This site on an EthD domain-containing protein poses a mixed chemical problem: nonpolar side chains from helix and strand lie alongside lysine, glutamate and aspartate, so a binder must cover a greasy surface while accommodating the charges beside it. The binder here is an antibody Fv. All structures are computer models, and all outcomes are predicted from them, not measured.

Target sequence: MYRLIVCYGHPDSRTAFDQYYHSTHRPLADKIPGVRQWHAGKCTTPDGSKPPYYLVAELVFDSKHAMEAGLASPEGQAAAADIDNFATGGVTMLITDDWTTADSRESR

Starting design: VH: EVTLKESGPALVKPTQTLTLTCTFSGFGTLLNMGLYGWIRQPPGKALEWLANIDWNDDKYYNPSLKNRLTISKDTSKNQVVLTMTNMDPVDTATYYCARMDIFWQNVWGQGTMVTVSS VL: DIQMTQSPSSLSASVGDRVTITCLASEDIDNDLAWYQQKPGKAPKLLIYAADLLQSGVPSRFSGSGSGTDYTLTISSLQPEDFATYYCQQYYSSRYTFGGGTKVEIK

Numbering is sequential along each chain, not by an antibody scheme. At the start, heavy-chain CDR-H1 and CDR-H3 gather around target Met93, while the light chain meets the helical stretch from target Lys64 to Ala72. Each variant is made from, and compared with, the incumbent, the best design so far.

## Variant 1: heavy-chain p.Met100His

With heavy-chain p.Met100His in CDR-H3, the design scores above the start and becomes the incumbent. Neither methionine nor histidine keeps a steady contact with the target, but nearby heavy-chain Ile102 gains packing against target Ile95. The benefit may therefore be indirect, through the way the loop sits.

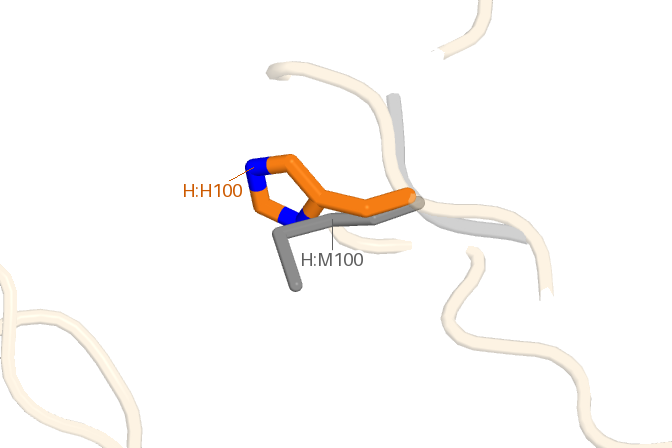
Heavy-chain p.Met100His, with the old side chain gray and the new one orange; target residues, blue in close-ups, are too distant to appear here. Dashes in these pictures mark polar contacts in a single prediction; the discussion ignores those that don't recur across predictions.

## Variant 2: heavy-chain p.Gly28Asn

Heavy-chain p.Gly28Asn in CDR-H1 leaves predicted binding about the same and is not kept. Glycine only grazes target Asp84, whereas asparagine forms a backbone hydrogen bond to it. Light-chain Asp52 also gains packing on target His65. These added contacts bring no evident advantage.

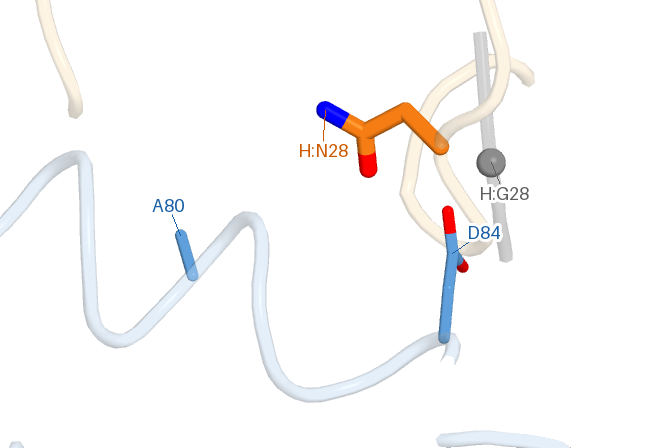
Heavy-chain p.Gly28Asn beside target Ala80 and Asp84.

## Variant 3: heavy-chain p.Ile102Thr

The CDR-H3 replacement heavy-chain p.Ile102Thr scores below the incumbent. Isoleucine lies against target Leu71 and Ile95, and threonine retains only Ile95. The smaller, more polar side chain probably covers this hydrophobic pair less well, and isoleucine stays.

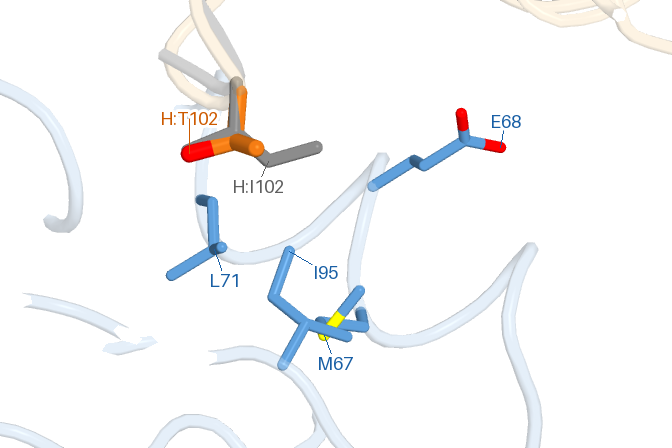
Heavy-chain p.Ile102Thr with target Met67, Glu68, Leu71 and Ile95.

## Variant 4: heavy-chain p.Phe103Arg

Predicted binding is weaker with heavy-chain p.Phe103Arg in CDR-H3, which is dropped. Phenylalanine nestles against target Leu71, Ala80 and Met93 and makes a backbone hydrogen bond to target Gln77. Arginine keeps that bond and adds another to Gln77, but gives up Leu71 and Met93, and several contacts shift elsewhere. The new polar bond apparently cannot repay the cost of putting a charge in place of a ring on this nonpolar patch.

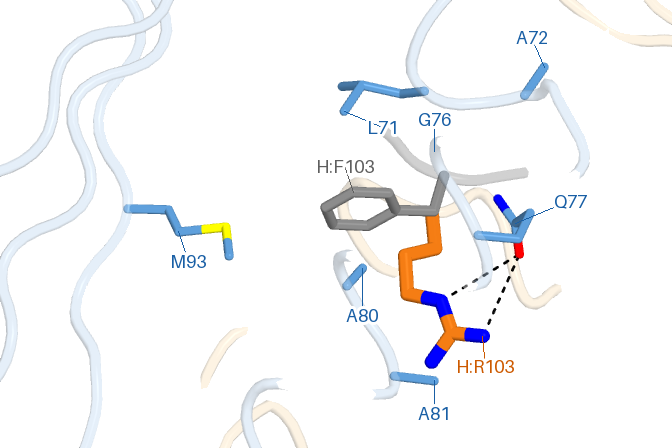
Heavy-chain p.Phe103Arg among target Leu71, Gln77, Ala80 and Met93.

## Variant 5: light-chain p.Leu53Gln and p.Tyr91Arg

Together, light-chain p.Leu53Gln in CDR-L2 and p.Tyr91Arg in CDR-L3 score far below the incumbent. Leucine spans target His65, Glu68 and Ala69, while glutamine holds only Ala69. Tyrosine skims target Glu68, and arginine finds no steady partner despite its complementary charge. Lost packing is a plausible cause, but the two effects cannot be separated. Neither replacement is kept.

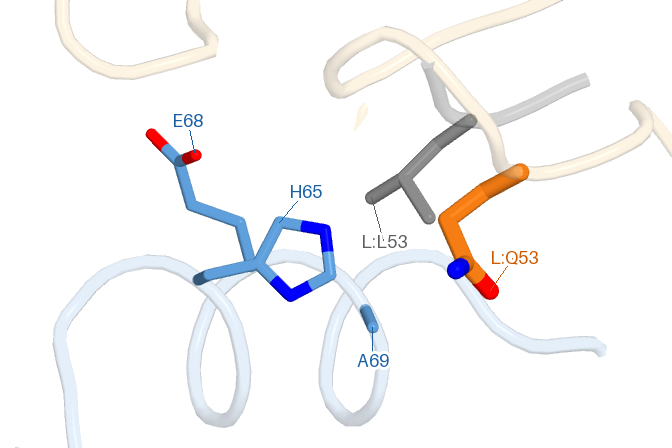
Light-chain p.Leu53Gln with target His65, Glu68 and Ala69.

## Variant 6: heavy-chain p.Asp54Tyr and light-chain p.Tyr49Phe

Pairing heavy-chain p.Asp54Tyr in CDR-H2 with light-chain p.Tyr49Phe in the framework gives stronger predicted binding, and both enter the incumbent. Heavy-chain position 54 has no stable target contact before or after. The light-chain ring rests on target Ala72 with or without its hydroxyl. Elsewhere, heavy-chain Met33 gains packing on target Val91, which may help, although neither replacement can be credited alone.

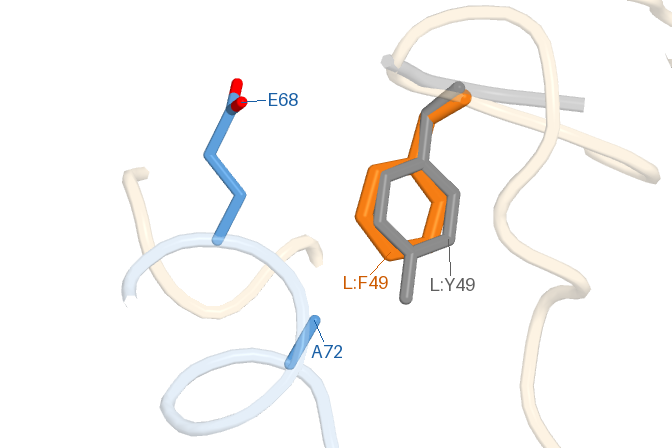
Light-chain p.Tyr49Phe near target Glu68 and Ala72.

## Variant 7: light-chain p.Leu53His

Light-chain p.Leu53His scores below the incumbent, so leucine remains. Like glutamine, histidine keeps target Ala69 but loses the packing on target His65 and Glu68. Here the replacement stands alone, which suggests that leucine's branched, nonpolar shape suits this helix face. Even polar and charged residues offer carbon surfaces to pack against.

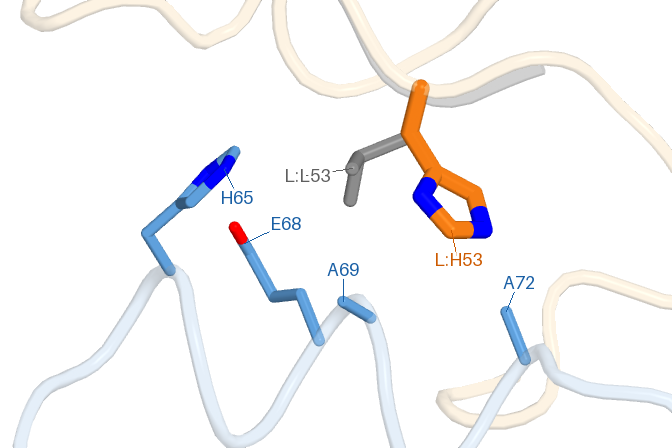
Light-chain p.Leu53His facing target His65, Glu68, Ala69 and Ala72.

## Variant 8: heavy-chain p.Asn106Phe

Predicted binding is far stronger with heavy-chain p.Asn106Phe in CDR-H3, and this variant becomes the incumbent. Neither side chain steadily touches the target. Nearby, heavy-chain Trp104 trades packing on target Ala72 for target Gln77. The phenylalanine may support a favorable loop conformation, but the contacts alone do not explain so large a gain.

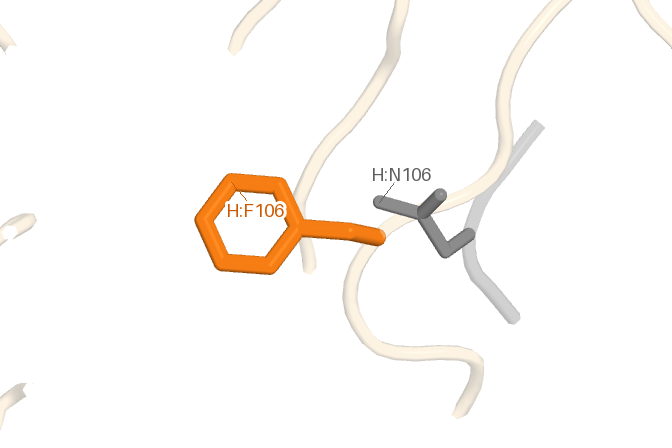
Heavy-chain p.Asn106Phe, with no target residue near enough to draw.

## Variant 9: heavy-chain p.Met33Asn

Heavy-chain p.Met33Asn in CDR-H1 scores far below the incumbent and is discarded. Methionine lies along target strand residues Val91, Thr92 and Met93. Asparagine loses Val91 but hydrogen-bonds to the backbone of Met93. The loop gains other contacts, while heavy-chain Thr29 loses a hydrogen bond to target Asp84, and heavy-chain Leu30 and Ile102 come off target Ala80 and Leu71, respectively. The long nonpolar side chain seems to seat the binder in a way the new bonds cannot match.

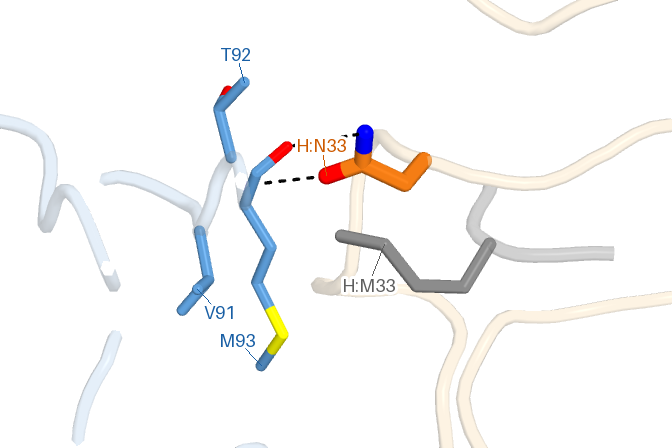
Heavy-chain p.Met33Asn along target Val91, Thr92 and Met93.

## Variant 10: light-chain p.Phe49Leu

Light-chain p.Phe49Leu makes predicted binding far weaker, and phenylalanine is retained. Leucine has no lasting target contact, whereas both phenylalanine and the earlier tyrosine reach target Ala72. An aromatic ring probably supplies the reach needed at this framework position. A new backbone hydrogen bond from light-chain Asp30 to target Lys64 does not compensate.

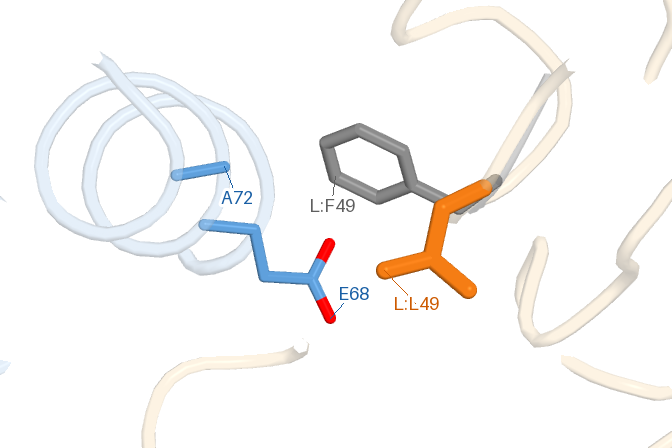
Light-chain p.Phe49Leu near target Glu68 and Ala72.

## Variant 11: heavy-chain p.Phe103Ser

The variant carrying heavy-chain p.Phe103Ser scores far below the incumbent and is set aside. Packing on target Leu71, Ala80 and Met93 and the backbone hydrogen bond to target Gln77 give way to glancing contacts. Heavy-chain Trp104 also shifts from target Gln77 to Glu68. Serine is presumably too small and polar to cover the patch, and the arginine result suggests that size alone is not enough.

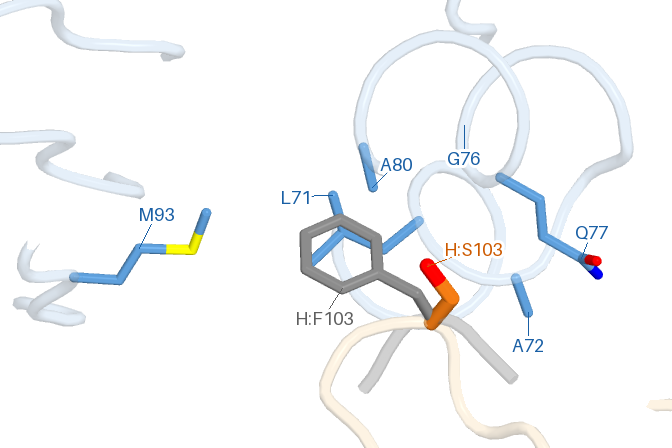
Heavy-chain p.Phe103Ser among target Leu71, Gln77, Ala80 and Met93.

## Variant 12: heavy-chain p.Trp55Gln

Heavy-chain p.Trp55Gln in CDR-H2 scores about level with the incumbent, which stands. Neither residue engages the target steadily, which may be why the large ring is dispensable. Heavy-chain Phe27 picks up packing on target Ala81 without a clear benefit.

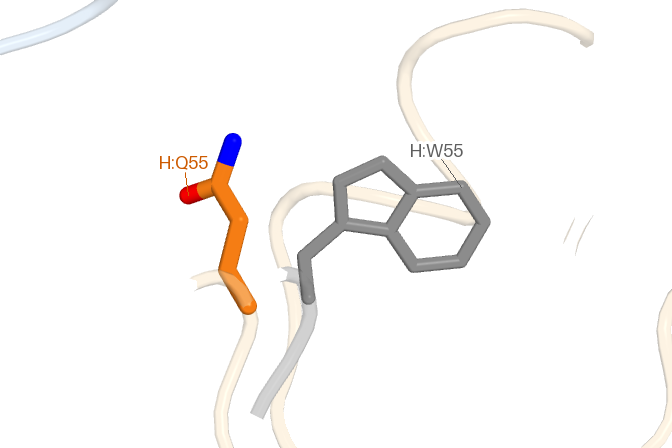
Heavy-chain p.Trp55Gln, with no target residue in drawing range.

## Variant 13: heavy-chain p.Trp104Ser and light-chain p.Leu53Thr

Predicted binding is far weaker when heavy-chain p.Trp104Ser in CDR-H3 accompanies light-chain p.Leu53Thr, and neither is carried forward. Tryptophan covers target Gln77, Ala80 and Ala81, while serine merely brushes Gln77. Threonine keeps target Ala69 but not His65 or Glu68. Heavy-chain Phe103 also loses its backbone hydrogen bond to target Gln77. Both replacements remove nonpolar surface, so either or both could be responsible.

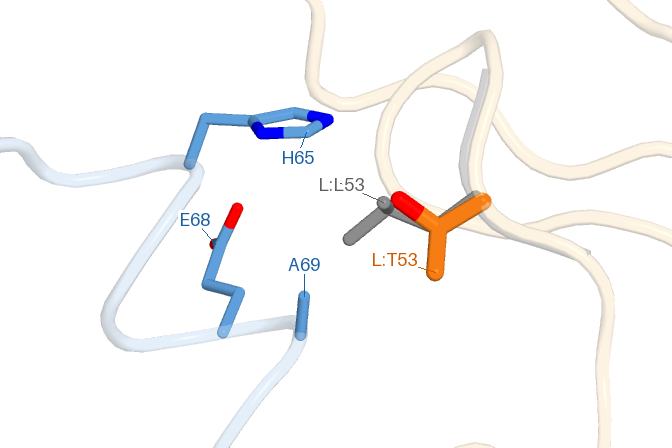
Light-chain p.Leu53Thr with target His65, Glu68 and Ala69.

## Variant 14: heavy-chain p.Gln105Ile

With heavy-chain p.Gln105Ile in CDR-H3, predicted binding is essentially unchanged, and glutamine stays. Isoleucine turns a marginal touch on target Ala72 into a packing contact. Light-chain Phe49 already lies on that small side chain, so there may be little left to gain.

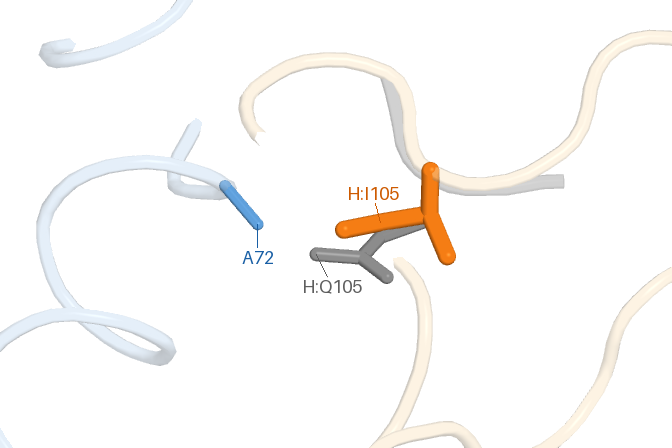
Heavy-chain p.Gln105Ile beside target Ala72.

## Variant 15: heavy-chain p.Phe106Met and light-chain p.Gln55Glu

The combination of heavy-chain p.Phe106Met and light-chain p.Gln55Glu, the latter in CDR-L2, scores far below the incumbent and is dropped. Neither position holds a steady target contact before or after, yet the CDR-H3 contacts rearrange. Heavy-chain Trp104 gains target Met67, Glu68 and Leu71, heavy-chain Ile102 loses target Leu71, and heavy-chain Phe103 loses target Met93 and its bond to Gln77. This fits a loop-supporting role for heavy-chain Phe106, although the new light-chain charge could also contribute.

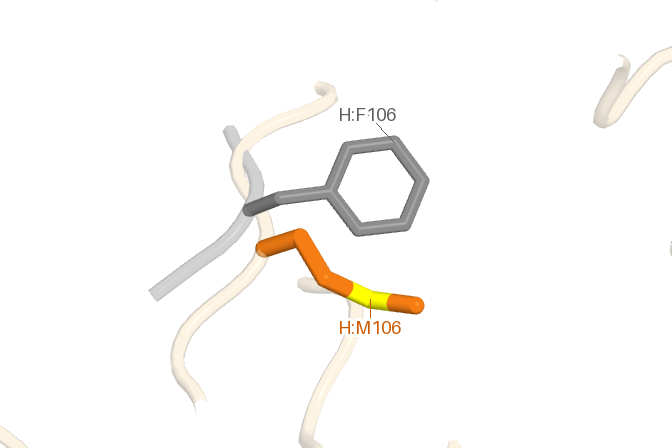
Heavy-chain p.Phe106Met, with no target residue close enough to show.

## Variant 16: heavy-chain p.Leu30Asp and p.Asn32Lys

Heavy-chain p.Leu30Asp and p.Asn32Lys, both in CDR-H1, give far weaker predicted binding and are not kept. Aspartate loses leucine's contact with target Ala80, while lysine, like asparagine, only grazes target Val91. Heavy-chain Thr29 loses its hydrogen bonds to target Asp84, and heavy-chain Trp104 leaves target Gln77. Repulsion between the new aspartate and target Asp84 is one possible cause, but the lysine cannot be ruled out.

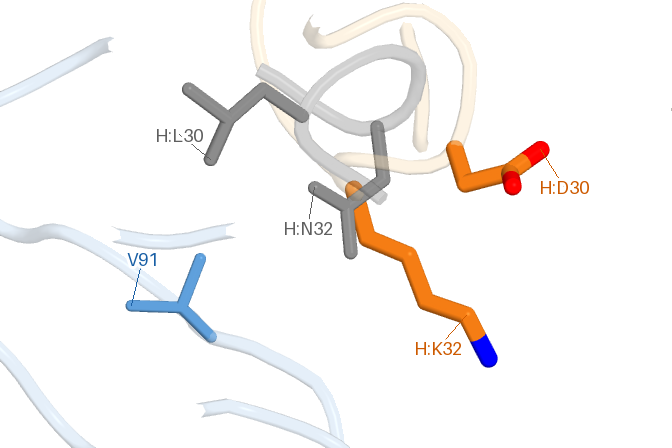
Heavy-chain p.Leu30Asp and p.Asn32Lys near target Val91, with the old binder laid onto the new pose.

## Variant 17: heavy-chain p.Phe103Thr and light-chain p.Leu53Tyr

Heavy-chain p.Phe103Thr with light-chain p.Leu53Tyr scores far below the incumbent, so both are discarded. Threonine rests against target Gln77 but loses the backbone bond to it, along with the packing on target Leu71, Ala80 and Met93. Tyrosine keeps target Ala69 and adds Ala72, at the expense of His65 and Glu68. Both losses echo earlier variants, and their shares here are unknown.

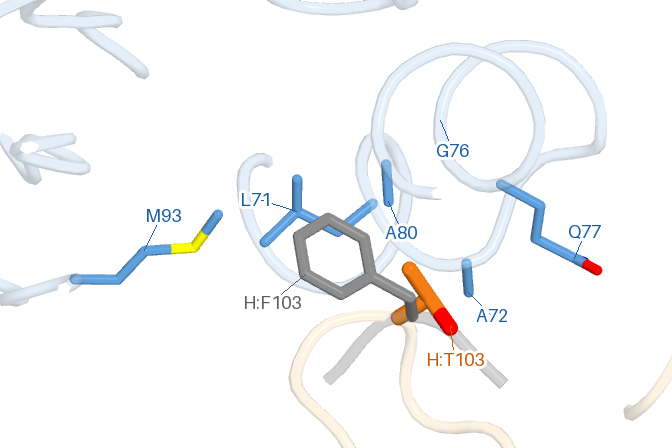
Heavy-chain p.Phe103Thr among target Leu71, Gln77, Ala80 and Met93.

## The final design and what the target favors

The best design is variant 8, which scores far above the start. It carries heavy-chain p.Asp54Tyr, p.Met100His and p.Asn106Phe, plus light-chain p.Tyr49Phe.

Final design: VH: EVTLKESGPALVKPTQTLTLTCTFSGFGTLLNMGLYGWIRQPPGKALEWLANIYWNDDKYYNPSLKNRLTISKDTSKNQVVLTMTNMDPVDTATYYCARHDIFWQFVWGQGTMVTVSS VL: DIQMTQSPSSLSASVGDRVTITCLASEDIDNDLAWYQQKPGKAPKLLIFAADLLQSGVPSRFSGSGSGTDYTLTISSLQPEDFATYYCQQYYSSRYTFGGGTKVEIK

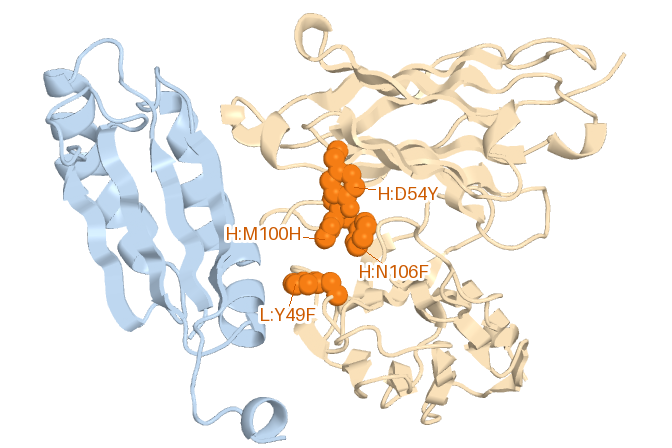
The final complex, with the target pale blue, the binder pale orange and side chains that differ from the start as orange spheres.

The predictions favor hydrophobic coverage by the heavy chain. Heavy-chain Phe103 sets an aromatic ring on target Leu71, Ala80 and Met93, heavy-chain Ile102 adds aliphatic packing on target Leu71, and heavy-chain Met33 lays a long nonpolar side chain along target Val91 to Met93. Heavy-chain Leu30 and Trp104 add nonpolar bulk around target Ala80, though their evidence comes only from paired replacements.

On the light chain, the models prefer an aromatic ring at position 49 over target Ala72 and leucine at position 53 across target His65, Glu68 and Ala69. Polar contacts complete the interface: light-chain Asp30 and Asp32 form salt bridges with target Lys64, light-chain Asp52 hydrogen-bonds to target His65, and heavy-chain Thr29 to target Asp84. No variant tests these directly, or the cost of light-chain Asp32 lying near the like-charged target Glu68.

Away from direct contact, the predictions favor histidine at heavy-chain position 100 and especially phenylalanine at 106, possibly because they shape CDR-H3. They disfavor swapping the nonpolar contact residues for smaller, polar or charged ones, even when the replacement brings a new hydrogen bond.